Interviewer: The target is an archaeal sulfide dehydrogenase subunit beta: MYRITAKEELDVRDFFMEVEAPHVARAWKPGQFVVLLIHKKGERIPMSVYYADRETGRLGMFIRRHGKTTFDLWDNFDVGDSLYAVAGPLGMPIEVKHYGNVVFVSDAVCGQAENYATLRAMKEAGNYTISIQTFEDRAHSYPEKFLAKPVADEYYLTTEDGSRGIKGHYLDVLRELIEKDKVDIVFGGGKLGSLKKLADLTREYGIPTIVTVRQIMVDGTGMCGSCRILYDGEIKFACRDGPMFDAHKVDWDDVIRRDGRFVREQEIAKKHYLESKGVV

The starting minibinder is: DEDFIFEYIDEENRENIKLSLEFYMDQIEPIPKEESPEEVEEILESRIESMAEALVYQLEAFGVDDEEELEKFKEFFKELLKEFFEEIR

Backbone model:
Amino acid sequence: MYRITAKEELDVRDFFMEVEAPHVARAWKPGQFVVLLIHKKGERIPMSVYYADRETGRLGMFIRRHGKTTFDLWDNFDVGDSLYAVAGPLGMPIEVKHYGNVVFVSDAVCGQAENYATLRAMKEAGNYTISIQTFEDRAHSYPEKFLAKPVADEYYLTTEDGSRGIKGHYLDVLRELIEKDKVDIVFGGGKLGSLKKLADLTREYGIPTIVTVRQIMVDGTGMCGSCRILYDGEIKFACRDGPMFDAHKVDWDDVIRRDGRFVREQEIAKKHYLESKGVV
Amino acid sequence: DEDFIFEYIDEENRENIKLSLEFYMDQIEPIPKEESPEEVEEILESRIESMAEALVYQLEAFGVDDEEELEKFKEFFKELLKEFFEEIR
């Protein structure tokens, strides 16, 4: 059914998983995500796609151990076991075409996965692909075989503490590339605070910038939360209208304020509100 | 009832669409009862439109590429979603 065909640690928190899902793998396009159901009565968790292989019918995913379901998946499911279901693809696909020099920047699990899949598609479309992957430190970085290095035309790895690769953040490397006139468009994924800074940087230079805005998938946790965003003066839903958006049209202060990182006070207020309304 | 009646979609794809719809239902935030009737209606209409559009893109991925057929499916999804929201509200 949805048989696990590979499972491997990426770092101290993240793991790679490959599953059989031939109908989903055949239908999937870059920019779309999938939904996992581990148990029949479990939560439905959204997941970024690292690759979809139409010939083998397999999906590769990067998953962060964060909540009950993702810990359960790591602890209790092995190669040969099956997930209850894989649904999708969901979300809007991106436009794959020739842009020129395409730069991919990422600093969190979902962005590392999505950017890999998108980079491969853009390279096939004749683009010159540059990948900049940022990790916190060596312990939170991935083995080389899961990095974009083998597939990108140009590659940079940064760690914020300098323990691996270049010390710094993808923003530092991207600025240098922009100053060398090597950037026609940027695709970004990862932490919302970094995406806001990315949008500010690229707006200054008039560079088109497409980002994943998906609160429930920012950390790859599958946590349920509002995916509502304010976009060019309209309300959009990341899980339905996205997850890929023009970074220059996103109201980043609103998105960050509403972020499903579940600020403790917001969580308490949400619980009290829901109980007072007799809903959930 | 959210059962699909489409002959051209096999059982696995119908189950996939059902689970996709259920995922979208999981994402619905409650609307404060103090919101005006007009604001409530506007929020619901936007949600229904967005959900139906996403499901239509899924159908395109399953090989449904006739624009007239896709529009019929979109209206069908919207009607199902409207009935669901009426039932739970």

Where do they meet?

Designer: On binder helix 2, Phe23 lies against target Phe33, Val35, Pro46 and Leu90, while Glu22 and Asp26 pair with target Arg44. Helix 3 touches target Phe237, Arg240, Gly88 and Ala27. All structures and outcomes here come from computational prediction, not from experiment.

Interviewer: How does a binder with Asp10→Glu, Asp26→Ser and Ser50→Asp fare?

Designer: It ranks worse than the start, with no reliable placement on the target. Serine cannot keep Asp26's salt bridge to target Arg44, and Asp50 might repel target Asp241, Ser50's hydrogen-bond partner. Either could contribute.

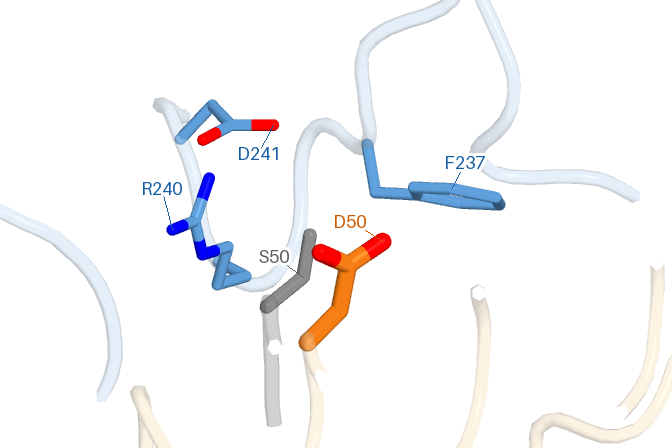
Ser50→Asp near target Arg240 and Asp241, with the old side chain gray, the new one orange and target residues blue. These views use one predicted model apiece and draw its polar contacts as dashes; only those that persist from model to model count as bonds in the text.

Interviewer: What about Asp10→Leu with Gln58→Leu?

Designer: That candidate ranks far worse. Binder Asp10 only grazes target His23, while Gln58 hydrogen-bonds to the backbone of target Gly88. Leucine cannot make that bond, but the new pose is uncertain and neither mutation can be singled out.

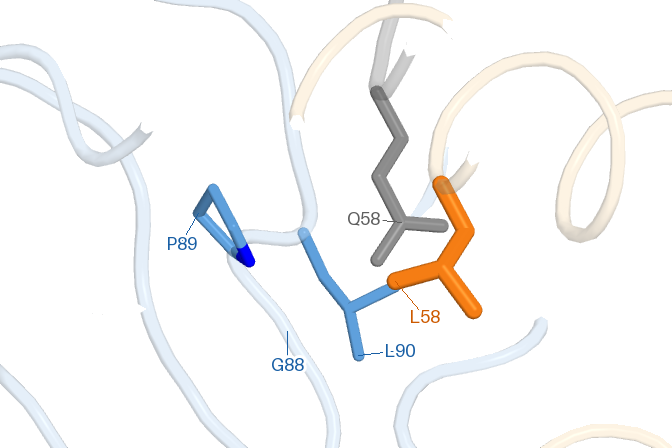
Gln58→Leu beside target Gly88, Pro89 and Leu90.

Interviewer: And Glu22→Arg, Tyr24→His, Arg47→Gln and Met51→Leu?

Designer: It is a poorer predicted binder, without a dependable pose. Arg22 would bring positive charge to target Arg44, replacing a salt bridge with likely repulsion. The other mutations alter side chains touching target Leu90, Phe237, Cys239 and Arg240.

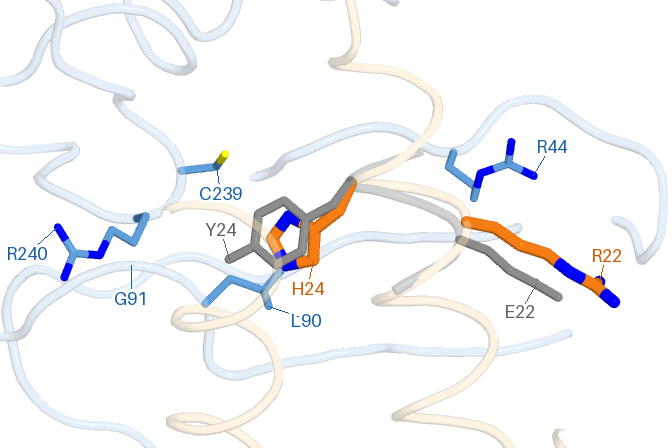
Tyr24→His and Glu22→Arg with target Arg44, Leu90, Cys239 and Arg240.

Interviewer: What happens with Asp26→Tyr, Pro30→Asn, Pro32→Ala and Glu34→Arg?

Designer: This ranks worse, and its placement is unclear. The charge pairing between position 26 and target Arg44 is again removed. The other positions have no steady target contact in the starting design, though losing prolines may loosen their loop.

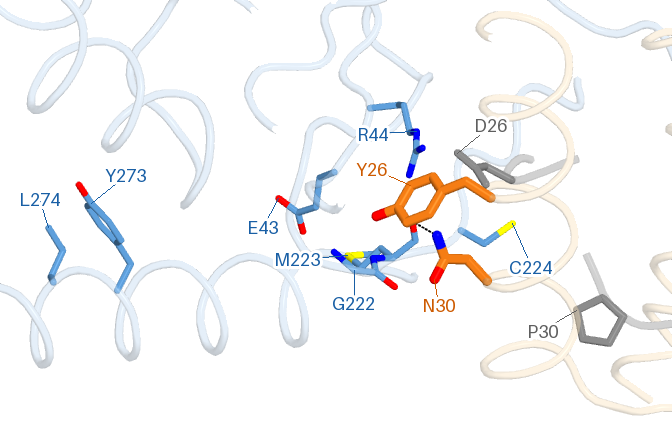
Asp26→Tyr and Pro30→Asn with target Arg44, Met223 and Cys224.

Interviewer: How about Glu12→Asp and Gln58→Lys?

Designer: The pair is predicted to bind more weakly. With no trustworthy pose, I can only infer that the shorter aspartate struggles to reach target His23, Glu12's hydrogen-bond partner, or that lysine's charge sits poorly against target Gly88.

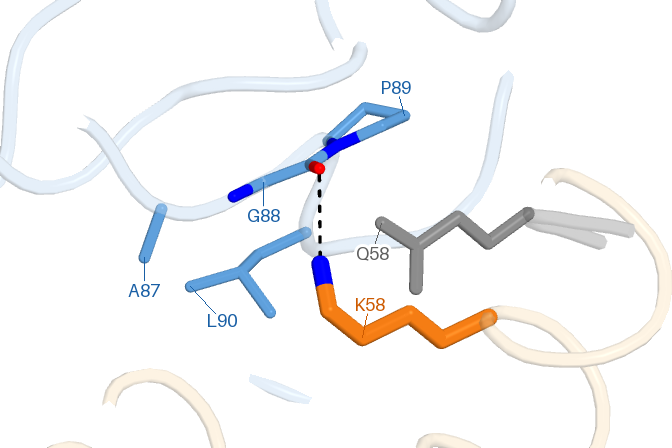
Gln58→Lys near target Ala87, Gly88 and Pro89.

Interviewer: What do Asn13→His, Tyr24→Leu and Ser50→Ala do?

Designer: They rank far better, and this candidate becomes the current lead. Where Tyr24 touched target Leu90, Cys239 and Arg240, Leu24 meets target Gly225 and Cys239, and its backbone hydrogen-bonds to target Ser226. Ala50 gives up the bond to target Asp241 and rests against target Phe237 and Arg240. His13 makes no lasting contact here.

The binder also shifts, bringing its Leu19 onto target Leu37, Ile43 onto target Ile235, and Glu29 into a salt bridge with target Arg228. Smaller, nonpolar side chains may allow this reseating, but no mutation is isolated.

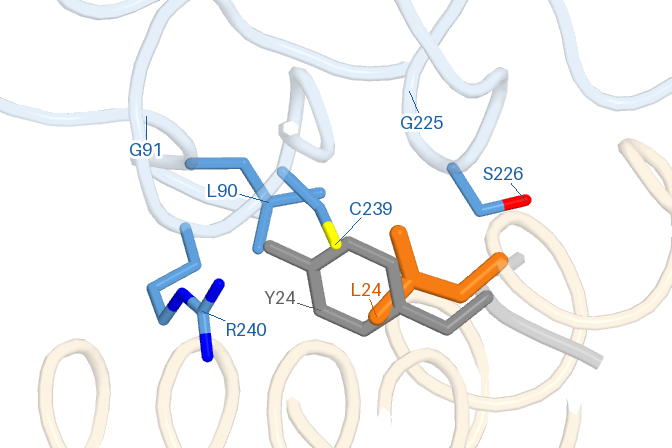
Tyr24→Leu among target Leu90, Gly225, Ser226 and Cys239.

Interviewer: From there, what about Tyr57→Arg and Phe62→Asn?

Designer: The result ranks far worse. In the current lead, Tyr57 covers target Met92 and Pro93, and Phe62 covers target Ala27 and Pro89. Their replacements hydrogen-bond instead: Arg57 to the target's Gly91 backbone, Asn62 to its His23 backbone and Arg26. The pose moves, breaking binder Glu29's bridge to target Arg228. Polar bonds apparently do not compensate for aromatic packing here.

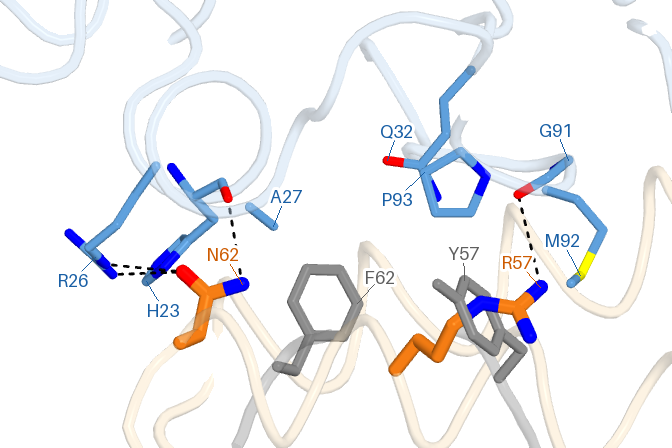
Tyr57→Arg and Phe62→Asn with target His23, Arg26, Ala27, Gly91 and Met92.

Interviewer: And Asn16→Gly with Leu19→Met?

Designer: It is a much poorer predicted binder, with no settled pose. Glycine removes the side chain that contacts target Ala87 and Gly88, and may destabilize helix 2. Methionine might also fit differently from Leu19 against target Leu37.

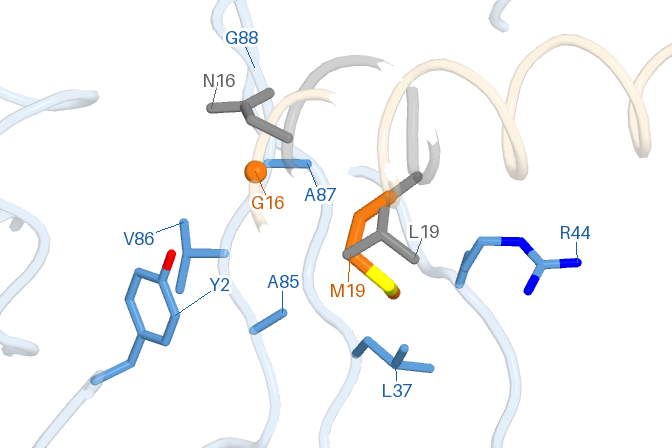
Leu19→Met and Asn16→Gly, overlaid on the current lead's pose, near target Leu37, Ala87 and Gly88.

Interviewer: How do Ser20→Pro, Glu22→Lys and Phe62→Tyr compare?

Designer: They rank far worse, and the new contacts are uncertain. Proline could distort helix 2 where it meets target Leu90, lysine reverses the charge facing target Arg44, and tyrosine adds a hydroxyl near the target's nonpolar Ala27 and Pro89.

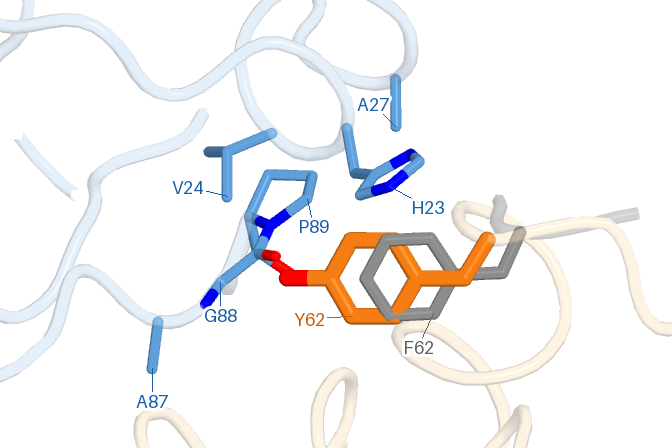
Phe62→Tyr, overlaid on the current lead's pose, near target His23, Ala27 and Pro89.

Interviewer: What about Ile43→Leu with Gln58→Leu?

Designer: This ranks better and becomes the current lead. Leu43 keeps isoleucine's contacts with target Arg228 and Ile235 and also reaches target Phe237. Leu58 loses the hydrogen bond to target Gly88 but lies against it and neighboring Pro89, which binder Phe62 leaves. Binder Ser20 now bonds to that Gly88 backbone, perhaps compensating. So Gln58→Leu, earlier part of a much poorer candidate, is at least tolerated in this setting.

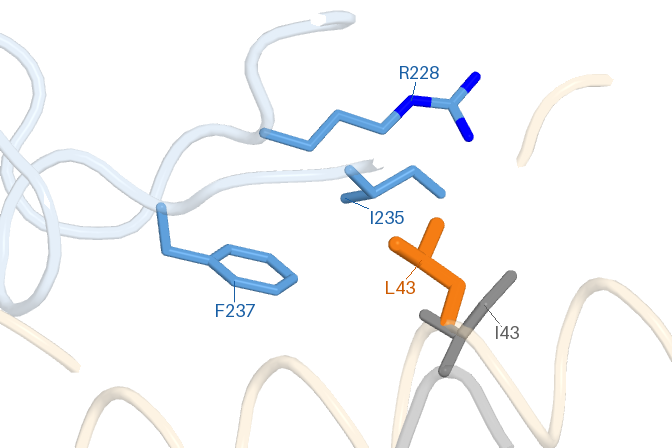
Ile43→Leu beside target Arg228, Ile235 and Phe237.

Interviewer: And Ser20→Thr with Phe23→Tyr?

Designer: The candidate is predicted to bind more tightly, and both mutations carry forward. Thr20 retains serine's contacts with target Gly88 and Leu90. Tyr23 keeps the ring's hydrophobic surroundings and adds hydrogen bonds to the backbone of target Met223 and Gly225. A hydroxyl reaching the polar edge of that patch is the likelier explanation, though the mutations come together.

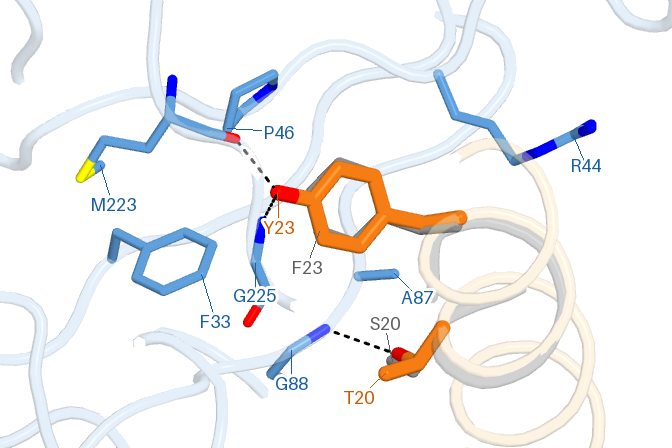
Phe23→Tyr and Ser20→Thr with target Phe33, Gly88, Met223 and Gly225.

Interviewer: What follows from Asn16→His and Glu22→His?

Designer: Predicted binding is far weaker, with no clear placement. Binder Asn16 hydrogen-bonds to target His23 and Gly88, where a bulkier ring may not fit. A mostly neutral histidine would also poorly replace Glu22 opposite target Arg44.

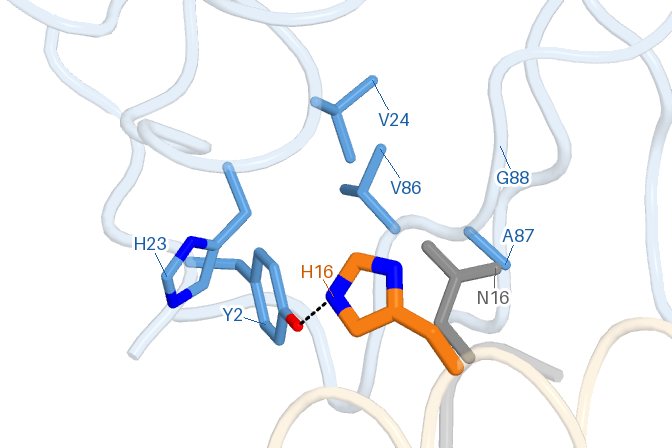
Asn16→His near target His23, Ala87 and Gly88.

Interviewer: How about Ile5→Leu, Leu19→Gln, Ser46→Leu and Glu53→Asp?

Designer: That is a better predicted binder, and it takes over as the current lead. Gln19 trades contact with target Leu37 for a hydrogen bond to target Arg44 and contact with target Ala85. Leu46 spans target Ile235 and Phe237, where serine touched only the latter. Asp53 preserves the salt bridge to target Arg240, and position 5 stays off the interface. Binder Gln27 also gains hydrogen bonds to target Ser226. Both added bonding and wider hydrophobic cover plausibly help.

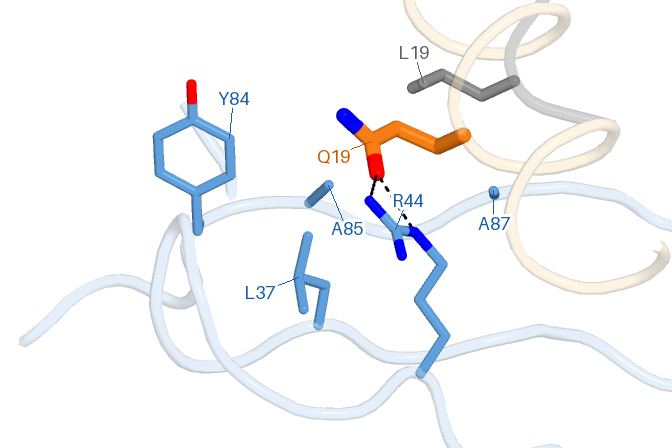
Leu19→Gln among target Leu37, Arg44 and Ala85.

Interviewer: What of Lys18→Thr, Glu22→Arg, Tyr23→Gln and Leu46→Val?

Designer: It ranks far worse and cannot be placed reliably. Binder Lys18 has no steady contact to lose, but Arg22 probably repels target Arg44, Gln23 lacks the ring that meets target Phe33 and Val35, and Val46 has less reach toward target Ile235.

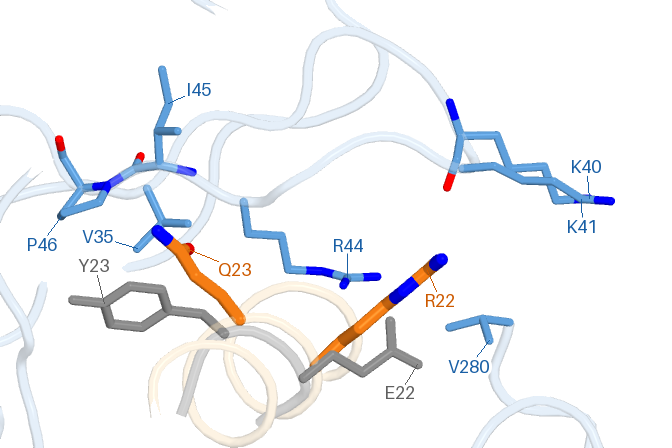
Tyr23→Gln and Glu22→Arg, overlaid on the current lead's pose, near target Val35, Arg44 and Pro46.

Interviewer: And Glu49→Asp, Phe62→Gln, Glu83→Gln and Phe84→Ile?

Designer: This candidate ranks worse. Asp49 forms a salt bridge with target Arg240, which glutamate only brushed, but Gln62 loses the ring's contacts with target His23 and Ala27. That loss may outweigh the gain. Binder positions 83 and 84 lie off the interface, so contacts cannot explain any effect of theirs.

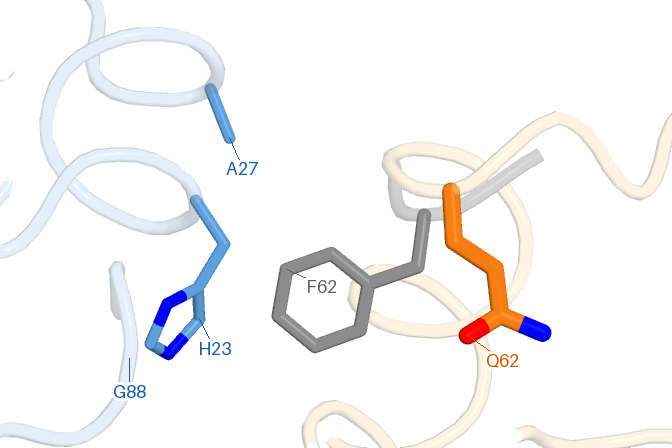
Phe62→Gln with target His23, Ala27 and Gly88.

Interviewer: Which design ranks best overall?

Designer: The one carrying Ile5→Leu, Asn13→His, Leu19→Gln, Ser20→Thr, Phe23→Tyr, Tyr24→Leu, Ile43→Leu, Ser46→Leu, Ser50→Ala, Glu53→Asp and Gln58→Leu. It ranks far better than the start, with a confidently predicted interface: DEDFLFEYIDEEHRENIKQTLEYLMDQIEPIPKEESPEEVEELLELRIEAMADALVYLLEAFGVDDEEELEKFKEFFKELLKEFFEEIR

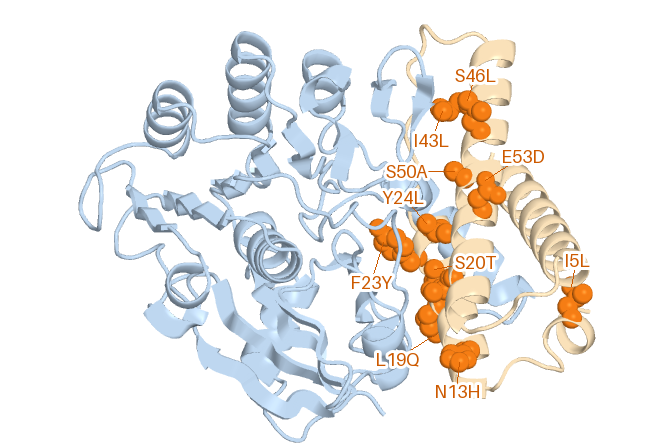
The final complex, with the target pale blue, the binder pale orange and side chains differing from the start as orange spheres.

Interviewer: So what does this target want from a binder?

Designer: On binder helix 2, the predictions favor tyrosine at 23, combining hydrophobic packing with bonds to the target backbone. Around it they favor hydrogen-bonding Asn16, Gln19 and Thr20, and acids at 22 and 26 facing target Arg44. Nonpolar Leu24, Leu43, Leu46 and Ala50 suit the target's Ile235, Phe237 and Cys239 surface, flanked by binder Glu29 and Asp53 pairing with target arginines. Binder Leu58 and Phe62 cover target Pro89 and Ala27.

Because the mutations come in groups, each preference is an inference. Still, the predictions argue against removing the acids facing target Arg44, putting glycine or proline in helix 2, or replacing the binder's rings at 23, 57 and 62 with nonaromatic polar side chains.